# Recognition of a UspA domain protein by a nanobody

The starting design was a nanobody modelled against a largely helical surface of a UspA domain protein from Nitrosotalea. All structures and outcomes described here were computed, and none was tested experimentally. Residues are numbered sequentially along each chain, without antibody-specific numbering.

Target: MFKHIFVPYDGSNYSKHAFQVALEIATKFGSKITLVTCLFRPPEDESFYISEHIKNMDSLKNNAIIDLARLQEIAKVNKISADVHVMSCNSAVEALTTFANSNKVDLIVMGTRGNTGFKPLLLGSVSIGVSQHATCPILLVK

Starting nanobody: QVQLQESGGGLVQAGGSLRLSCAASGSISDDDWVGWYRQAPGKQREFVAISLTLRNVYAGSVKGRFTISRDNAKNTVYLQMNSLEPEDTAVYYCNVDTDYGDYWGQGTQVTVSA

In silico complex, binder last:
């Protein structure tokens, strides 16, 4: 049980806490971890700022790759196998749940909020949506 | 914006000890990750130690010899390095990863002679 843990990551302290919890679980169960960062891509019919958005996307992708590589190294020194992915997506909920279902993950560990979370709310829209649509257990980390 | 300044590097004989300090210009919270990395000549920067919220994590080559700690009241991160070996010779970099940014110091040289 819990052989494949999926950790959505966006650089917030919420997702950092989620990664730490996933590490503890993976250490106990001998699990592998998959880390995913979703980057928003403009819909194809909204091209008004496409050159500026493309430039920003390259910078965000590079930063995400660097961040995920650090987490992968932390997992490695803890003897945990970690795969990392950066995905372009229109909807984080759809992308994350589709990825989890397609890759047969058996636990999602994610933060209650992300970088854009509103602090008075206990759950962000992504964590609510993933909880409602995921087909495996989910652990929400504060 | 946080600025980091390392100090405490220098020349030491094998078997000796050094304590590195990293002074931050802004507040470090308990939720921030703090860490130390190093880069030897001709090599890529490598992980040394990180203080996560739940525990400290060390590279295998330094585990048991190095200890990361922090004093958030002083906005300072430490690396205690014991039983130093010539292979520990490198520039050591402090890192603080916050909700507002990922910050790096300019590095301090540690040289361990045989």
């Amino acid at each position: 049980m819990f052989k494949h843990i999926f950790v959505p990551y966006d650089g917030s302290n919420y997702s950092k806490h989620a990664f730490q919890v996933a590490l503890e679980i993976a250490t106990k169960f001998g699990s592998k971890i998959t880390l995913v960062t979703c980057l928003f891509r403009p819909p194809e019919d909204e091209s008004f700022y496409i050159s500026e958005h493309i430039k920003n996307m390259d910078s965000l992708k590079n930063n995400a790759i660097i961040d995920l590589a650090r987490l992968q190294e932390i997992a490695k020194v803890n003897k945990i196998s970690a795969d990392v992915h950066v995905m372009s997506c229109n909807s984080a909920v759809e992308a994350l749940t589709t990825f989890a279902n397609s890759n047969k993950v058996d636990l999602i560990v994610m933060g209650t909020r992300g970088n854009t979370g509103f602090k008075p709310l206990l759950l962000g829209s992504v964590s609510i949506g993933v909880s409602q649509h995921a087909t495996c257990p989910i652990l929400l980390v504060k | 914006q946080v600025q980091l300044q390392e100090s405490g590097g220098g020349l030491v004989q094998a078997g000796g000890s050094l304590r590195l300090s990293c002074a931050a210009s802004g507040s470090i919270s308990d939720d921030d990750w703090v860490g130390w990395y190093r880069q030897a000549p001709g090599k890529q920067r490598e992980f040394v130690a990180i203080s996560l919220t739940l525990r400290n994590v060390y590279a295998g080559s330094v585990k048991g010899r190095f200890t990361i700690s922090r004093d958030n009241a002083k906005n300072t991160v430490y690396l205690q390095m014991n039983s130093l070996e010539p292979e520990d010779t490198a520039v050591y970099y402090c890192n603080v990863d916050t909700d507002y940014g990922d910050y790096w110091g300019q590095g301090t040289q540690v040289t361990v002679s045989a």

In the binder's CDR1, Asp31 lay against target Asn13 and His17, and Trp33 against Lys16, Phe19, Gln20 and Leu71. Framework Phe47 and CDR2 Ile50 covered target Glu73, Ile74 and Val77, while the rest of CDR2 engaged Gln20, Glu24 and Asn78. CDR3 aspartates met target Asn13, Lys16 and Arg70. Each mutant was built on, and compared with, the best design so far, called the reference.

## 1. R55Q and D97N

Together, R55Q in CDR2 and D97N in CDR3 were predicted to improve binding. Binder Arg55 gave up its salt bridge to target Glu24 and its hydrogen bond to Asn78. Asn97 exchanged salt bridges with target Lys16 and Arg70 for a side-chain hydrogen bond to Lys16. These ion pairs were evidently dispensable, perhaps because they barely repaid the cost of stripping water from the charges. Both mutations were retained.

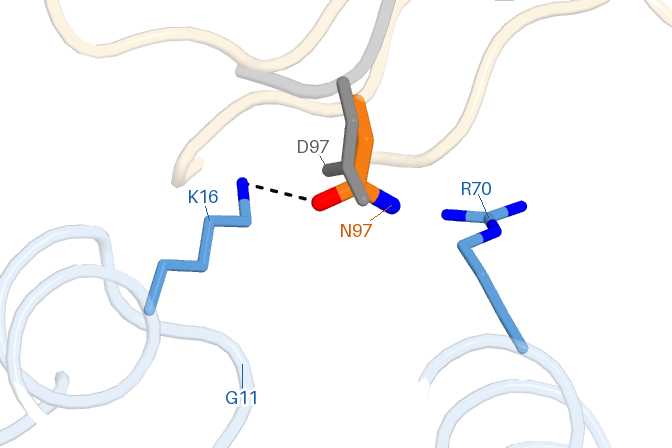
D97N near target Gly11, Lys16 and Arg70, with the old side chain gray, the new one orange and target residues blue. Throughout, dashed lines are the polar contacts of just the one model drawn; the discussion ignores those that don't recur across predictions.

## 2. D99Q

The CDR3 mutation D99Q outperformed the reference in silico and was carried forward. Like the aspartate, binder Gln99 hydrogen-bonded to the backbone of target Asn13, but it also packed against Ser12, plausibly through its greater reach. Binder Asp31 gained a hydrogen bond to Asn13.

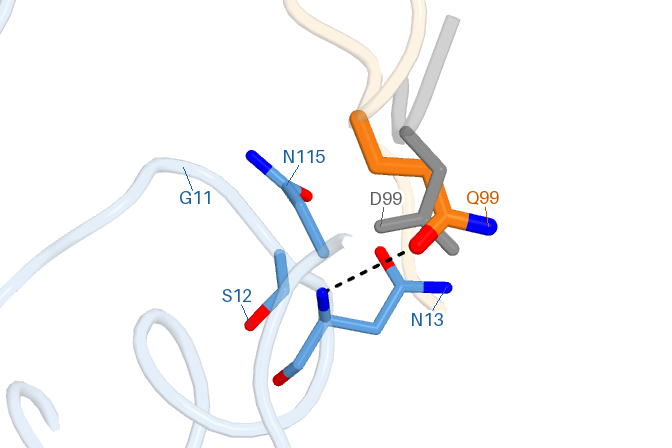
D99Q beside target Gly11, Ser12, Asn13 and Asn115.

## 3. L52R, T98D and Q99H

Combining L52R, T98D and Q99H was predicted to impair binding severely. No reliable pose emerged, leaving the cause uncertain. Binder Leu52 had rested on target Gln20 and Ile74, a partly nonpolar site that may accommodate a charged arginine poorly.

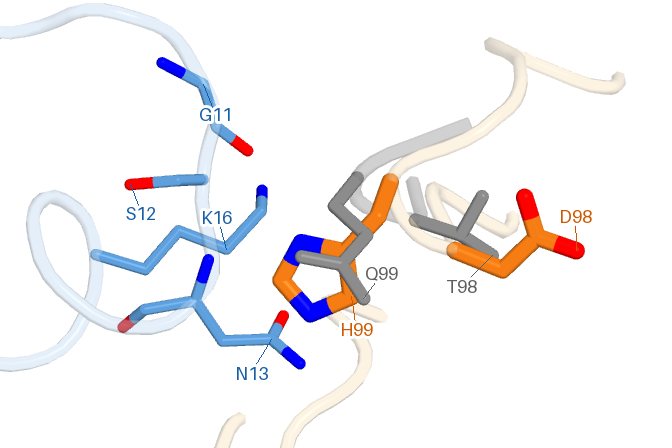
Q99H and T98D overlaid on the reference pose, near target Gly11, Ser12, Asn13 and Lys16.

## 4. W33D, I50W and T98Y

The mutant carrying W33D, I50W and T98Y was predicted to bind far more weakly and could not be placed with confidence. Binder Trp33 had spanned both target helices, touching Phe19, Leu71 and Ile74, and a small carboxylate could hardly replace that surface. Tryptophan at binder position 50 may also have crowded Ile74.

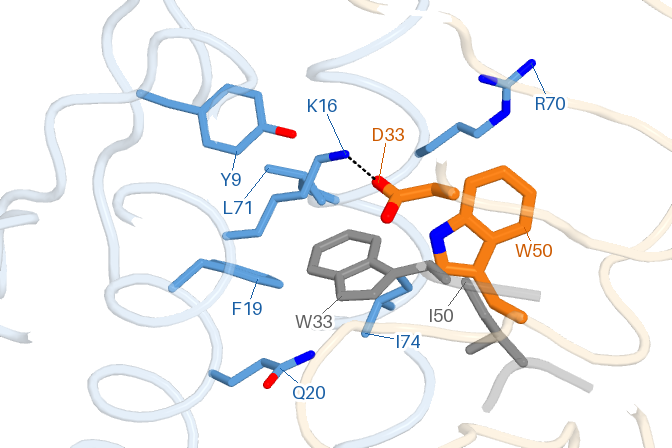
W33D and I50W among target Lys16, Phe19, Gln20, Leu71 and Ile74.

## 5. Q99I and D102E

Q99I with D102E, both in CDR3, was predicted to destabilize the complex greatly, and the pose became uncertain. Isoleucine could not reproduce the side-chain hydrogen bond to target Asn13, while glutamate lengthened an acid poised between target Arg70 and the like-charged Asp67. Either could have been responsible.

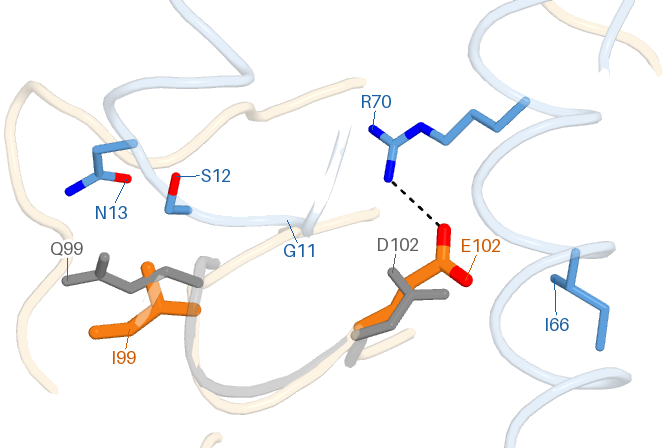
Q99I and D102E near target Ser12, Asn13, Ile66 and Arg70.

## 6. D31T and L54S

D31T and L54S left predicted binding essentially unchanged, so the reference stood. Binder Thr31 preserved the hydrogen bond to target Asn13, suggesting that a charge was unnecessary there. Binder positions 53 and 54 each lost hydrogen bonding to target Gln20 at no apparent net cost.

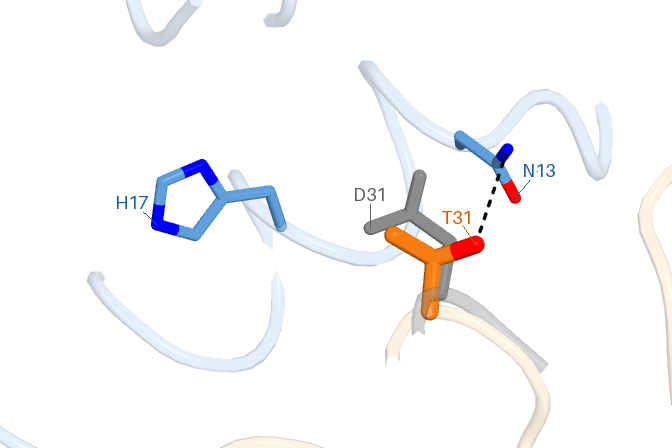
D31T beside target Asn13 and His17.

## 7. I50V, L52F and T53I

The CDR2 mutations I50V, L52F and T53I underperformed by a wide margin in silico. Binder Val50 and Phe52 still touched target Ile74, and Ile53 traded a side-chain hydrogen bond to Gln20 for packing on His17. Binder Trp33 lost contact with Ile74, and Asn97 with Arg70, but these shifts did not clearly explain so large a decline.

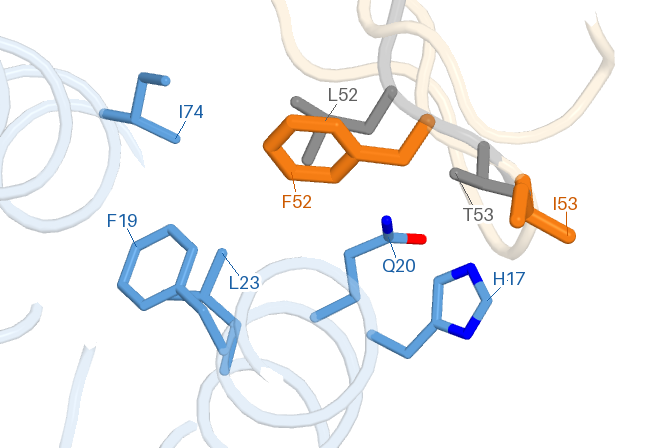
L52F and T53I near target His17, Phe19, Gln20, Leu23 and Ile74.

## 8. T53D, L54W and T98S

With T53D, L54W and T98S, the nanobody was predicted to bind more tightly, and this mutant became the reference. Hydrogen bonds from binder positions 53 and 54 to target Gln20 gave way to packing by the broad ring of Trp54, while Asp53 and Ser98 only grazed the target. Binder Gln55 gained a hydrogen bond to Asn78, and Asn97 one to Asp67, although Gln99 lost its bond to Asn13. The gain may have reflected a better overall fit and could not be assigned to one mutation.

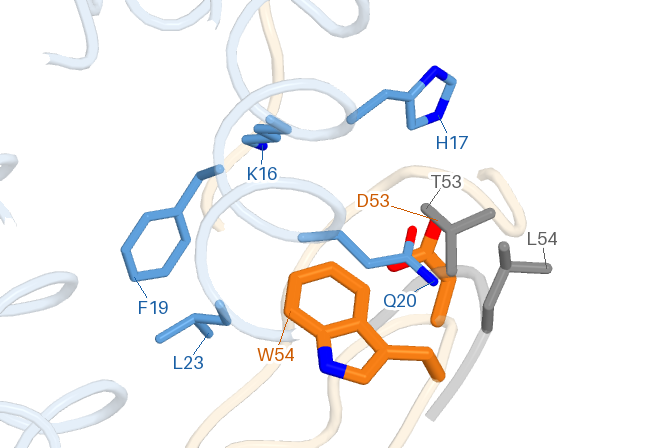
L54W and T53D near target Lys16, His17, Phe19, Gln20 and Leu23.

## 9. I50A, L52G and N95L

I50A, L52G and N95L were together predicted to impair binding drastically, with no dependable pose. Binder Ile50 and Leu52 had both covered target Ile74, so truncating them probably removed important hydrophobic packing. Binder Asn95 had only brushed Arg70.

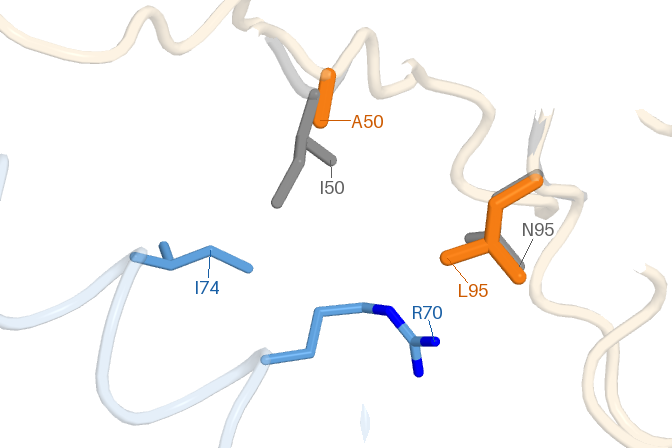
I50A and N95L overlaid on the reference pose, beside target Arg70 and Ile74.

## 10. Y58A, S98R and D102N

This combination of Y58A, S98R and D102N was predicted to destabilize the complex. Binder Asn102 replaced the salt bridge to target Arg70 with hydrogen bonds to Asn63, Asp67 and Arg70, while positions 58 and 98 remained peripheral. Binder Trp33 slipped off target Phe19, and Phe47 off Val77, losses that the new contacts may not have offset.

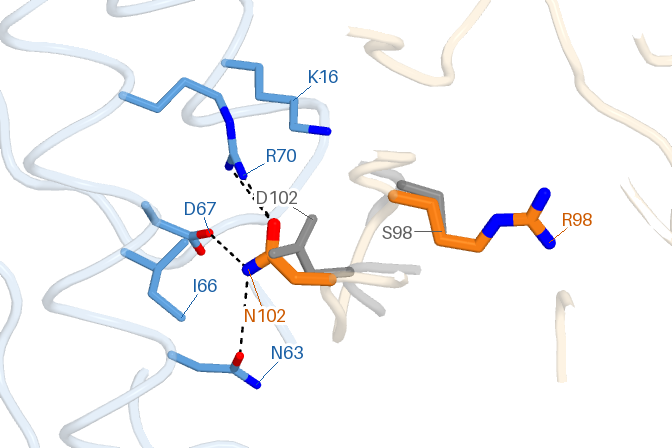
D102N and S98R near target Lys16, Asn63, Ile66, Asp67 and Arg70.

## 11. L52Y and N97F

Introducing L52Y and N97F made predicted binding much weaker and left the orientation unresolved. Binder Asn97 had hydrogen-bonded to target Lys16 and Asp67, which a phenyl ring cannot do. Tyrosine may also have been too bulky beside target Ile74.

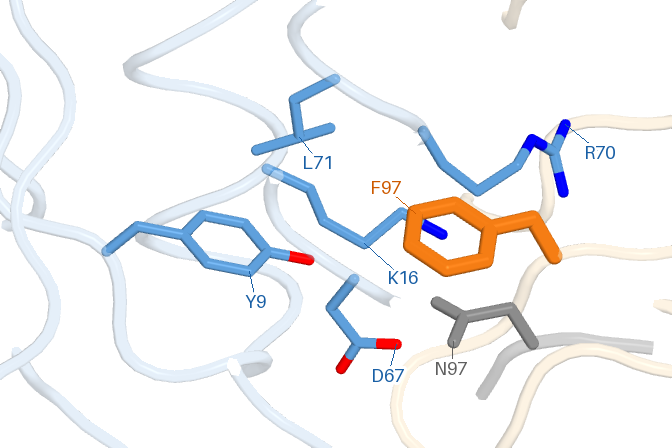
N97F among target Tyr9, Lys16, Asp67, Arg70 and Leu71.

## 12. Q99D

The reversion Q99D underperformed in silico. In the reference, binder Gln99 packed on target Ser12 and Asn13, and its backbone hydrogen-bonded to Asn115. Aspartate formed hydrogen bonds to Asn13 but lost both Ser12 and Asn115, implicating either its charge or its shorter reach.

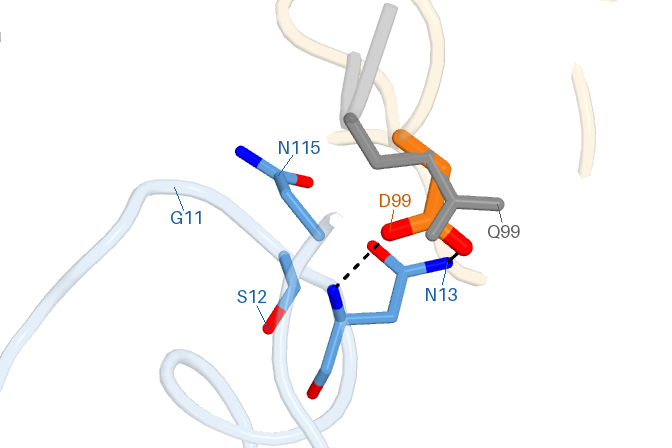
Q99D beside target Gly11, Ser12, Asn13 and Asn115.

## 13. Q99N

Q99N was also predicted to bind more weakly than the reference. Binder Asn99 bonded to the backbone of target Asn13 but likewise missed Ser12 and Asn115. Because asparagine is neutral, length seemed the likelier source of glutamine's advantage.

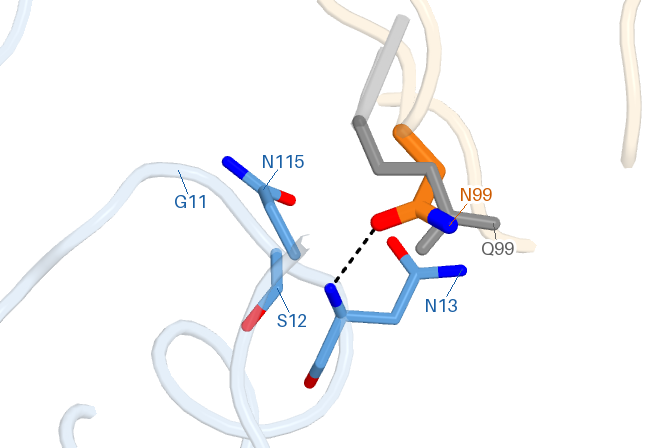
Q99N beside target Gly11, Ser12, Asn13 and Asn115.

## 14. D31H, W54S and S98D

For D31H, W54S and S98D, a large loss of binding was predicted. Binder His31 touched target Asn13 without hydrogen-bonding, Ser54 scarcely reached Gln20, and Asp98 stayed peripheral. Binder Gln55 also lost its bond to Asn78. Serine at position 54 had been tolerated in mutant 6, casting some suspicion on His31, although the background differed.

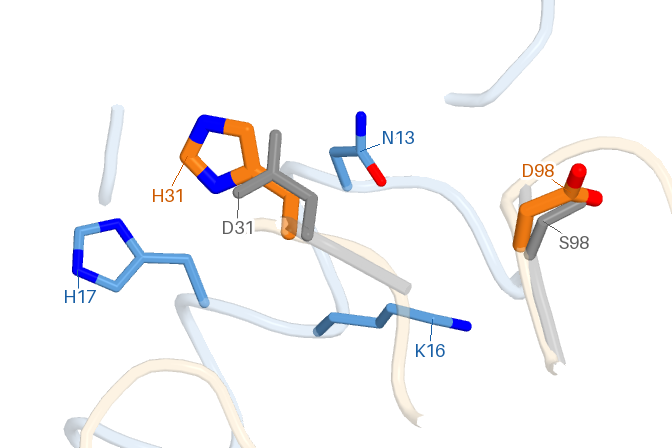
D31H and S98D near target Asn13, Lys16 and His17.

## 15. D31A

D31A alone was predicted to destabilize the complex profoundly, and no credible pose remained. Alanine removed the binder carboxylate that had hydrogen-bonded to target Asn13. Taken with the threonine and histidine mutants, this suggested that a small hydrogen-bonding side chain mattered here.

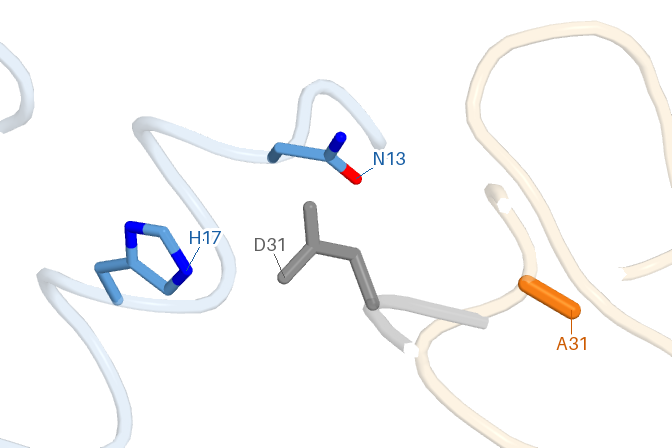
D31A overlaid on the reference pose, beside target Asn13 and His17.

## What the predictions favored

Mutant 8 was the best design overall, combining T53D, L54W, R55Q, D97N, T98S and D99Q. Its interface was modelled confidently, and it was predicted to bind far more tightly than the starting nanobody.

Final nanobody: QVQLQESGGGLVQAGGSLRLSCAASGSISDDDWVGWYRQAPGKQREFVAISLDWQNVYAGSVKGRFTISRDNAKNTVYLQMNSLEPEDTAVYYCNVNSQYGDYWGQGTQVTVSA

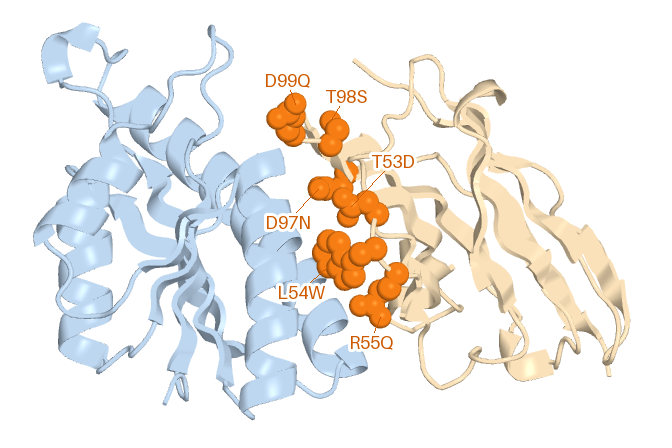
The final complex, with the target pale blue, the binder pale orange and side chains that differ from the start as orange spheres.

The predictions favored a hydrophobic center: binder Trp33 over target Phe19, Leu71 and Ile74, aliphatic Ile50 and Leu52 on Ile74, and Phe47 on Val77. At its edge, Trp54 covered target Gln20 and Gln55 bonded to Asn78. The polar surroundings suited a small hydrogen-bonding residue at binder position 31 for target Asn13, glutamine at 99 for Ser12 and Asn13, asparagine at 97 for Lys16 and Asp67, and aspartate at 102 for Arg70.

The clearest changes to avoid were alanine at binder position 31 and shorter side chains at 99. Resizing or charging the hydrophobic center, or placing nonpolar residues at 97 and 99, was also disfavored, though only ever tested alongside other mutations.